Student: Which surface of the target, a CHRD domain-containing protein from Bacteroidota, does this nanobody cover?

Target sequence: MHTQTADAKGQSRTYTAHLSGDEEVPAVPTNATGQAIFHLSKDGTSISYKLIVANIGSVRFGHLHLAPRGANGPVVVDLVGRTEPSPQGVIAEGVITSASLRGPLLGQPISALLAALEAGNIYTNVHSDEYPGGEIRGQVR

Starting nanobody: QLQLVESGGGLVQAGGSMRLSCAASRNVEGYLMGWHRQAPGKQRELVAKIWGFYTIYADSVKGRFTISRDNTKNTVYLQMNSLKVEDTAVYYCAAESVVYEDEYWGQGTQVTVSS

The predicted pose of the binder on its target:
Amino acid sequence: MHTQTADAKGQSRTYTAHLSGDEEVPAVPTNATGQAIFHLSKDGTSISYKLIVANIGSVRFGHLHLAPRGANGPVVVDLVGRTEPSPQGVIAEGVITSASLRGPLLGQPISALLAALEAGNIYTNVHSDEYPGGEIRGQVR
Amino acid sequence: QLQLVESGGGLVQAGGSMRLSCAASRNVEGYLMGWHRQAPGKQRELVAKIWGFYTIYADSVKGRFTISRDNTKNTVYLQMNSLKVEDTAVYYCAAESVVYEDEYWGQGTQVTVSS
Repeated sequence: MHTQTADAKGQSRTYTAHLSGDEEVPAVPTNATGQAIFHLSKDGTSISYKLIVANIGSVRFGHLHLAPRGANGPVVVDLVGRTEPSPQGVIAEGVITSASLRGPLLGQPISALLAALEAGNIYTNVHSDEYPGGEIRGQVR
Repeated sequence: QLQLVESGGGLVQAGGSMRLSCAASRNVEGYLMGWHRQAPGKQRELVAKIWGFYTIYADSVKGRFTISRDNTKNTVYLQMNSLKVEDTAVYYCAAESVVYEDEYWGQGTQVTVSS
């Protein structure tokens, strides 16, 4: 789809990730799944999000990380901390601003996160007690 | 188990330049690498971080310091230009695992900037 008339950047306003164990590096044998939904604010300075999980025994952390599909990268945003055991459904809702960015994006504007995301270099990861390096993962697109 | 050894510190006059090195005991491609510093009586503060093509700098050093890495030598560098007396500190190399967020620190190298 190349015919859209874009503002100065031509950026999409809604992004999603579908999280599974198959997307982990290395792959994780789990029935857990998740979904993350992101909406860019009208002024482009914030991103609201919702993180949803199913069939997962624990959640230690939910993050955004910087790496392409198939590689591991550092945390750039914290989405959620430890939840109650065996969570189901929406486990986090919040807003990402430039103040939320860490790791290699520390001190950068939201446009830097969007550029990395548009390049396919942002993934959502959910870490559990059983899989502390991550149980379910999906690229944000 | 990852060991980091800093070198290249010493005495330099204000306005001068110095290059610090951090040699890692093994490959560090899976680590977010960085430099921190601690002046006497102050808290340790971030100076710079590097991951792939991404770099960040503290405001106090931006434009004067440059972080780089050579993965074939398992080494991270900090080029410090236009040094000021307030840059006097012990400089520490740090590595953060991108999978587990484990942190490893060197023992530090003293940088002293004289007026």

Tutor: Mostly loops rich in glycine and proline: Asn72 to Pro74, Arg102 to Leu106, and Pro132 with Gly133, beside strands bearing histidines. Numbering runs sequentially along each chain, without an antibody scheme. All structures are computed, and every outcome comes from comparing predicted interfaces, not from measurement. Each variant builds on the best design so far, the template.

Student: The binder's Leu32 in CDR1 and Trp51 in CDR2 both touch target Pro74 and Pro104. Is p.Leu32Asn/p.Trp51Tyr stronger or weaker?

Tutor: Far weaker in the prediction, with no reliable placement on the target. Nonpolar cover for the prolines is probably lost, though neither substitution can be blamed alone.

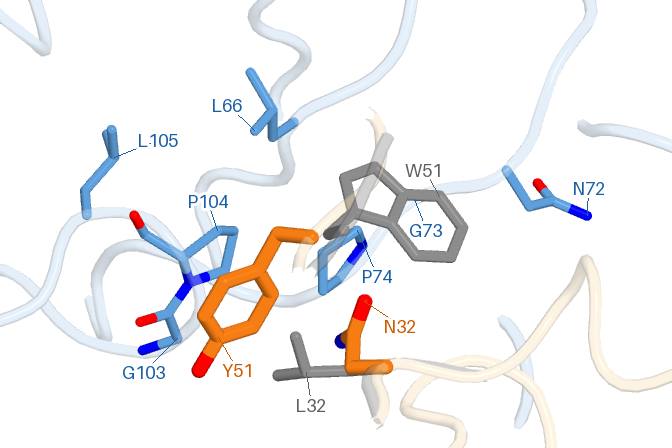
Substitutions p.Leu32Asn/p.Trp51Tyr overlaid on the template's pose, with old side chains gray, new ones orange, and target residues, including Pro74 and Pro104, blue. Only one of the repeated predictions is pictured each time, with dashes for its possible hydrogen bonds; only those that persist from model to model count as bonds in the text.

Student: Binder Ile56 in CDR2 rests against target Pro104 and Leu106. Does p.Ile56Val damage binding?

Tutor: It doesn't; predicted binding improves greatly, and this becomes the template. Valine keeps both contacts with one carbon fewer, so it may fit this loop more comfortably.

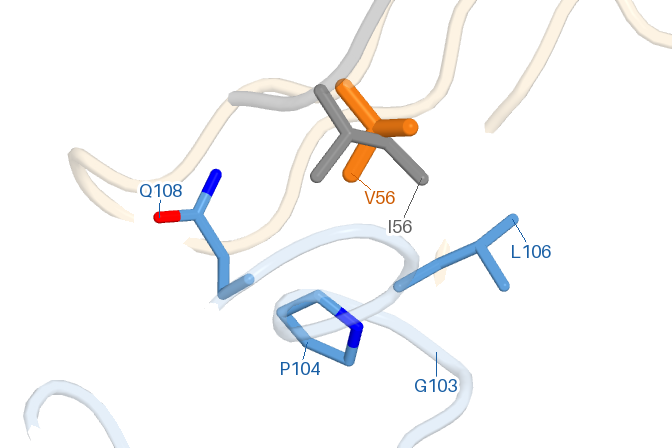
Substitution p.Ile56Val beside target Pro104 and Leu106.

Student: Binder Leu32 meets target Pro74, Gly103 and Pro104. Is the nanobody worse after p.Leu32Tyr?

Tutor: Yes, it is predicted to bind much worse, and no dependable complex emerges. The ring is probably too bulky for the space between these loops.

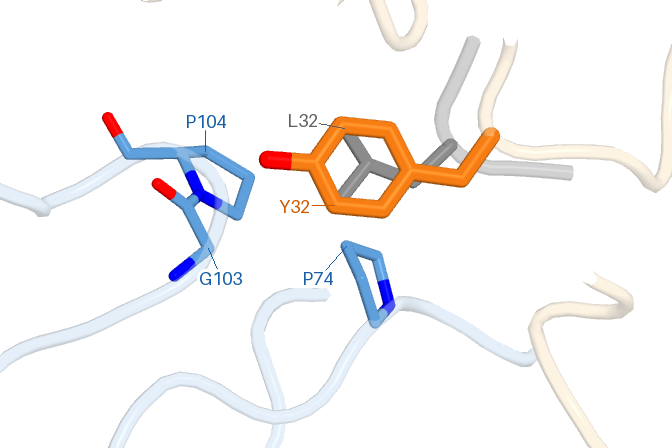
Substitution p.Leu32Tyr with target Pro74, Gly103 and Pro104.

Student: In CDR3, Glu101 forms a salt bridge with target Arg102 and a hydrogen bond to His63, near the like-charged Asp78. Would p.Glu101Tyr make a stronger or weaker binder?

Tutor: Weaker, as modelled. Tyrosine hydrogen-bonds to target His63, His65 and His127 and touches Val75, but loses the salt bridge. Perhaps accommodating a large polar ring costs more than those bonds repay.

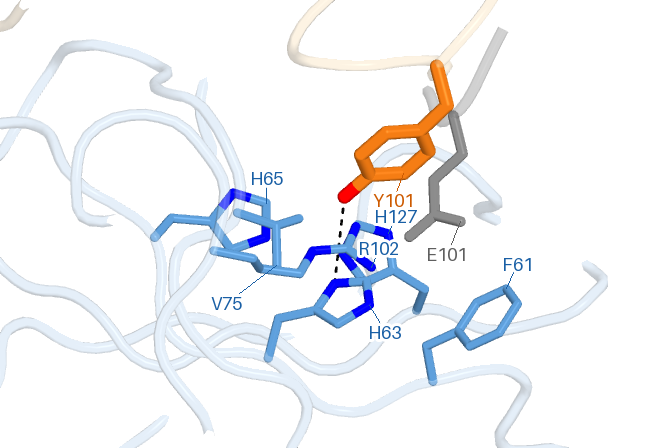
Substitution p.Glu101Tyr among target His63, His65, Arg102 and His127.

Student: Glu29 in CDR1 has no lasting target contact. Which word suits p.Glu29Ile, stronger or weaker?

Tutor: Neither; predicted binding is about equal, so the template stays. Isoleucine finds no partner either, which may explain the indifference, although binder Glu101 loses its hydrogen bond to target His63.

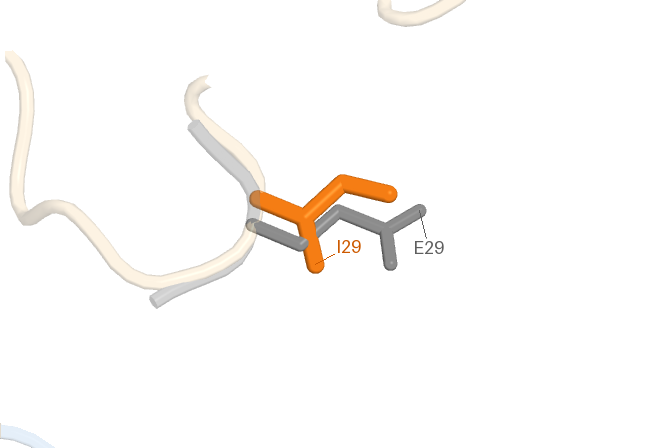
Substitution p.Glu29Ile, with no target residue near enough to draw.

Student: Val98 in CDR3 lies against target Asn72, Gly73 and Pro74. Does p.Val98Phe hurt?

Tutor: It does; computed binding suffers badly, and the nanobody's position becomes uncertain. Lying so close to the loop's backbone probably leaves no room for a ring.

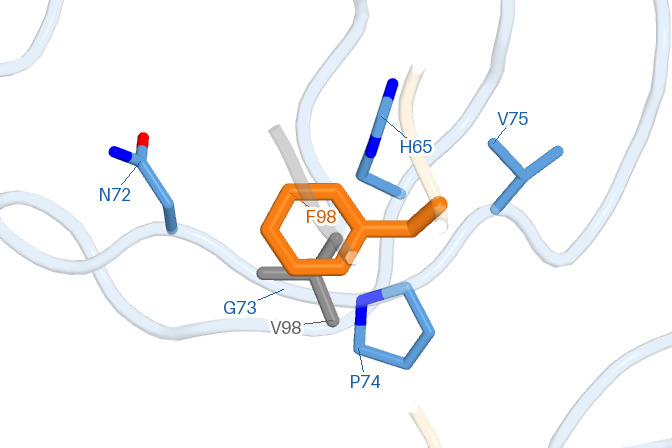
Substitution p.Val98Phe beside target Asn72, Gly73 and Pro74.

Student: Binder Trp51 covers target Gly73, Pro74 and Pro104, while binder Tyr54 touches Leu66, Pro104 and Leu105. Is p.Trp51Phe/p.Tyr54Phe worse than the template?

Tutor: Yes, far worse by prediction, without a trustworthy binding arrangement. Keeping both positions aromatic is apparently insufficient; tryptophan's breadth, tyrosine's hydroxyl or both may matter.

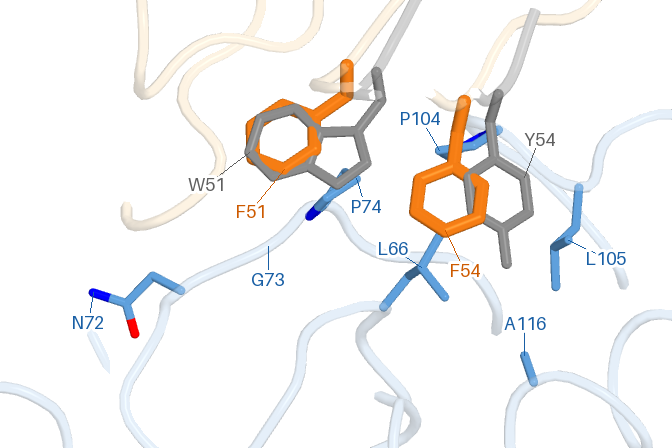
Substitutions p.Trp51Phe/p.Tyr54Phe with target Leu66, Pro74 and Pro104.

Student: Ser97 in CDR3 makes no consistent contact with the target. Would you call p.Ser97Asp stronger or weaker?

Tutor: Stronger in the prediction, and it joins Val56 in the template. Aspartate makes no consistent contact either, so contacts don't explain the gain. It might influence the shape of CDR3.

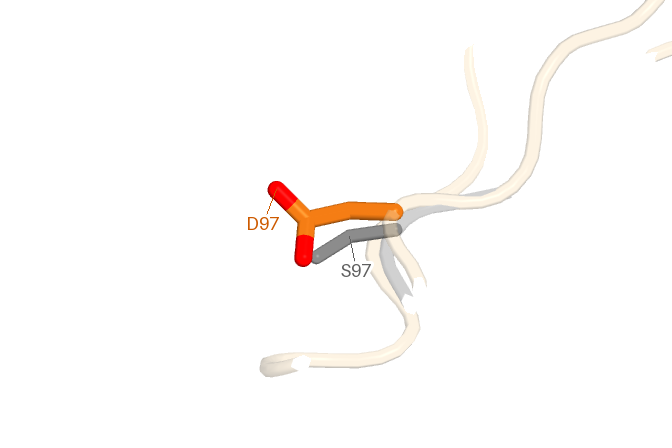
Substitution p.Ser97Asp, with no target residue within drawing distance.

Student: Binder Glu101 now touches target Val75 while bonding to His63 and pairing with Arg102. Stronger or weaker for p.Glu101Lys?

Tutor: Weaker, as computed. Lysine lies against His63 and Val75 but loses the hydrogen bond and salt bridge. Its positive charge is probably unwelcome near Arg102.

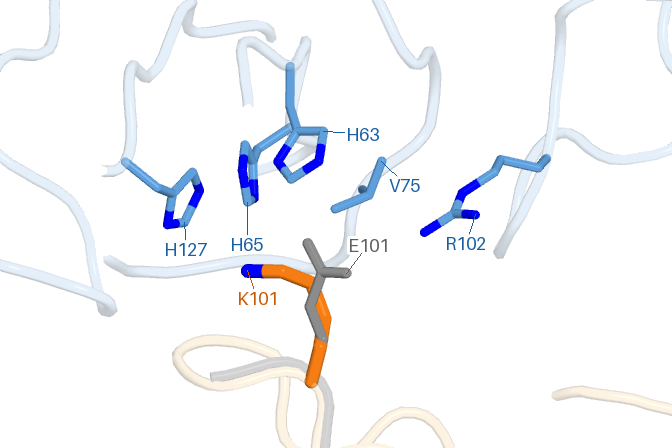
Substitution p.Glu101Lys near target His63, Val75 and Arg102.

Student: Does p.Trp51Val, replacing the binder's ring over target Gly73, Pro74 and Pro104, damage binding?

Tutor: It does; predicted binding falls sharply, with no convincing docked position. Valine is hydrophobic but probably too small to span both loops as tryptophan does.

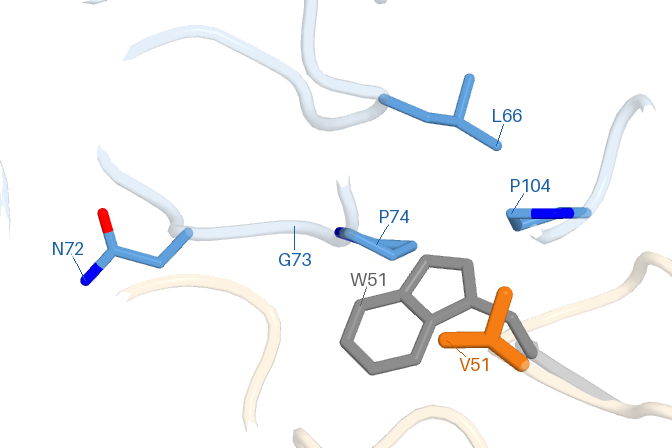
Substitution p.Trp51Val overlaid on the template's pose, by target Gly73, Pro74 and Pro104.

Student: Is the binder worse after p.Val98Leu, where its valine meets target Asn72 through Pro74?

Tutor: Yes, it is expected to bind far worse, and its placement is unresolved. Even one extra carbon with shifted branching seems to spoil a close fit.

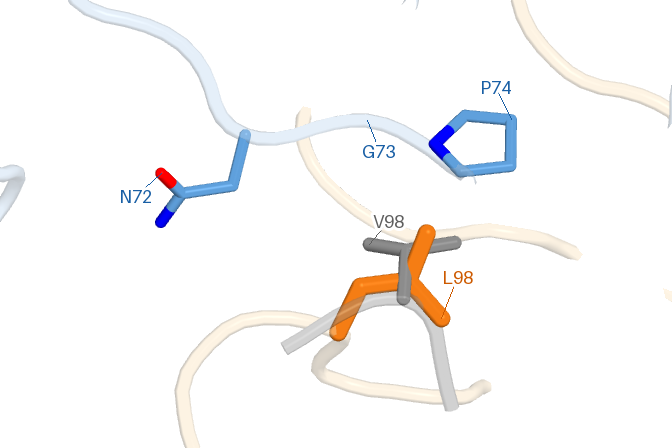
Substitution p.Val98Leu alongside target Asn72, Gly73 and Pro74.

Student: Lys49 in CDR2 only grazes target Gly103, while binder Glu101 engages His63, Val75 and Arg102. Would p.Lys49Glu/p.Glu101Asp be stronger or weaker?

Tutor: Much weaker, as modelled. Glu49 still just brushes Gly103, and Asp101 holds no stable contact. Aspartate may be too short to reach, though the charge reversal at 49 could contribute.

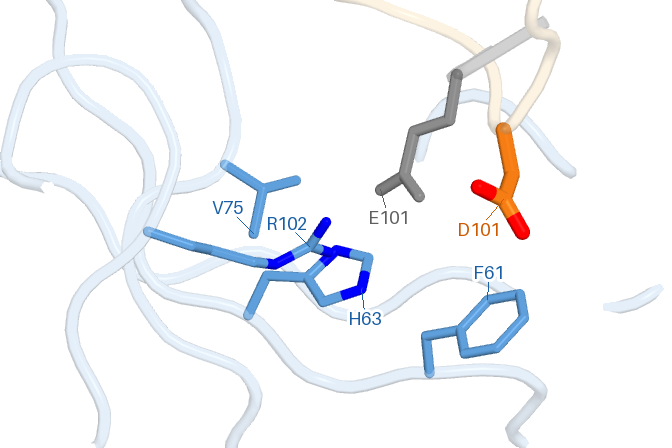
Substitution p.Glu101Asp with target His63, Val75 and Arg102.

Student: Tyr54 in CDR2 sits against target Leu66, Pro104 and Leu105. Pick a word for p.Tyr54Ile: stronger or weaker?

Tutor: Weaker by a wide predicted margin, with no well-defined complex. A branched side chain probably cannot replace the flat ring across this nonpolar patch.

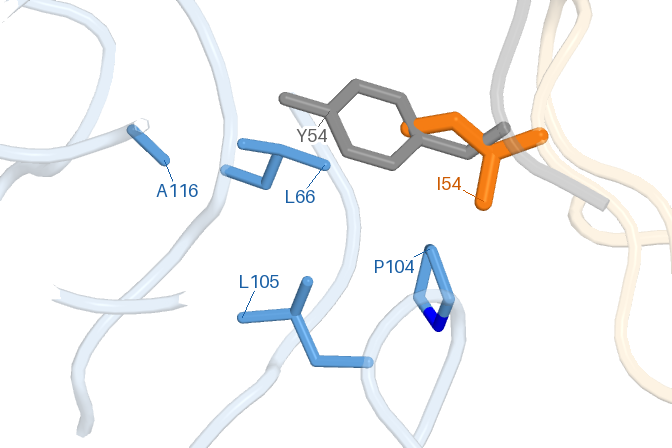
Substitution p.Tyr54Ile beside target Leu66, Pro104 and Leu105.

Student: Tyr57 in CDR2 has no regular target partner, whereas binder Glu101 has His63, Val75 and Arg102. Does p.Tyr57Phe/p.Glu101Leu harm binding?

Tutor: It doesn't; predicted binding improves, and both enter the template. Phe57 remains without a partner, Leu101 trades glutamate's contacts for packing against target His127, and binder Lys49 settles onto target Gly103. The salt bridge is thus dispensable here. Leucine's nonpolar fit may help, but neither substitution is tested alone.

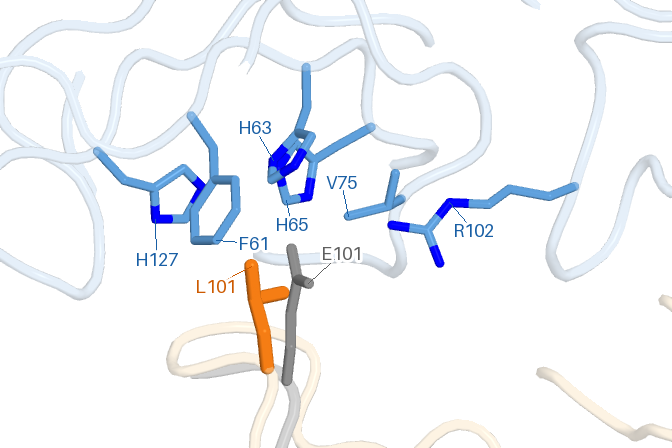
Substitution p.Glu101Leu among target His63, Val75, Arg102 and His127.

Student: Binder Val98 contacts target Asn72 through Pro74, and binder Leu101 contacts His127. Is p.Val98Tyr/p.Leu101Thr worse than the template?

Tutor: Yes, far worse in the prediction, which cannot place it reliably. Crowding at 98 would match the phenylalanine and leucine results, though threonine may also cost packing.

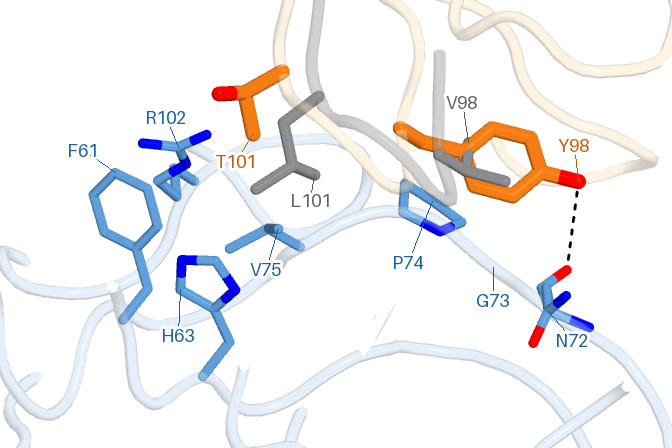
Substitutions p.Val98Tyr/p.Leu101Thr near target His63, Asn72 and Pro74.

Student: Binder Trp51 and Tyr54 share target Pro104 and reach Pro74 and Leu66, respectively. Would p.Trp51Leu/p.Tyr54Gln give a stronger or weaker binder?

Tutor: Far weaker, as computed, with no settled orientation. Removing both rings probably strips away broad packing surfaces, although their separate shares are unknown.

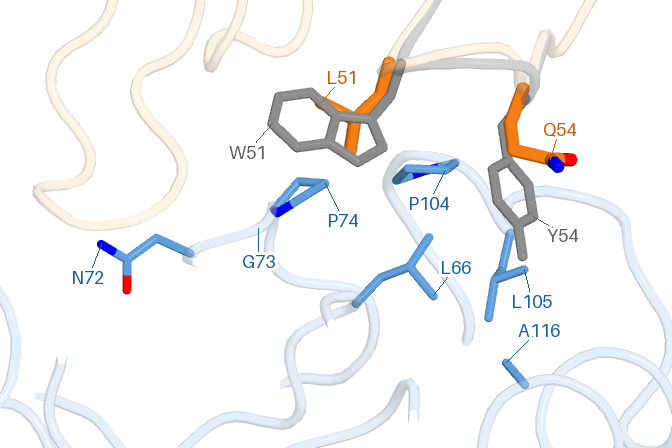
Substitutions p.Trp51Leu/p.Tyr54Gln with target Leu66, Pro74 and Pro104.

Student: Binder Leu101 leans on target His127. Does p.Leu101Ala damage binding?

Tutor: It does; predicted binding suffers. Alanine keeps no steady contact, and binder Lys49 loses its packing against target Gly103. A lone methyl group is probably too short.

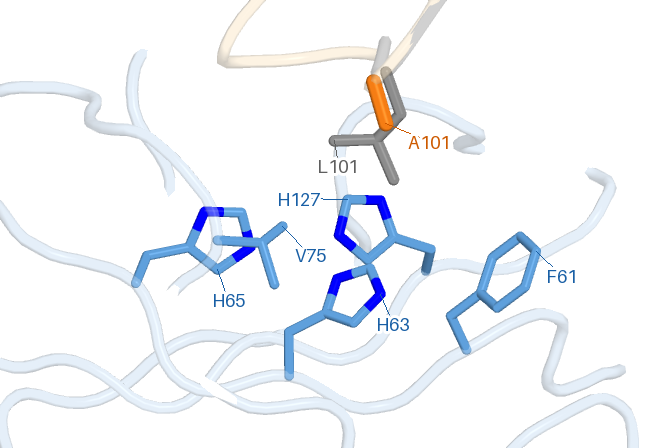
Substitution p.Leu101Ala near target His63, Val75 and His127.

Student: Which design ranks best overall?

Tutor: The one carrying p.Ile56Val/p.Tyr57Phe/p.Ser97Asp/p.Glu101Leu. It has a confidently modelled interface and is predicted to bind far better than the start.

Its sequence: QLQLVESGGGLVQAGGSMRLSCAASRNVEGYLMGWHRQAPGKQRELVAKIWGFYTVFADSVKGRFTISRDNTKNTVYLQMNSLKVEDTAVYYCAAEDVVYLDEYWGQGTQVTVSS

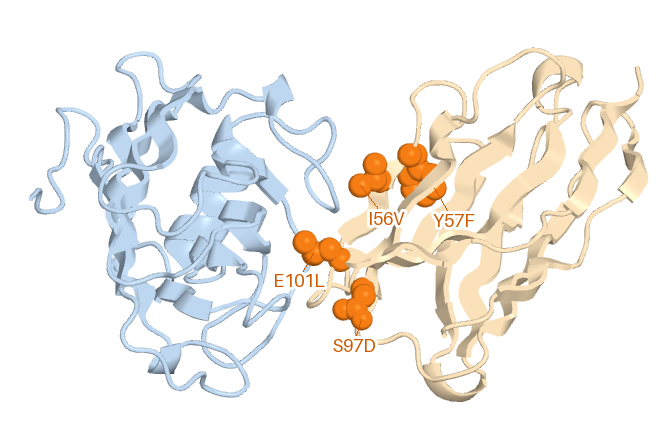
The whole final complex, with the target pale blue, the binder pale orange, and side chains differing from the start as orange spheres.

Student: What does this target want from a binder?

Tutor: The predictions favor closely sized, largely nonpolar side chains around target Pro74 and Pro104. On the binder, that means leucine at 32, broad tryptophan and tyrosine rings at 51 and 54, and compact valines at 56 and 98. Binder Val99 and Tyr100 cover the area around target Gly133, but their preferences are untested.

At binder position 101, they favor leucine, introduced alongside Phe57, over glutamate or alanine, and glutamate over lysine or tyrosine. Asp97 helps without a steady contact. They argue against enlarging 32 or 98, shrinking the aromatic side chains at 51 and 54, and making 101 very short or positively charged.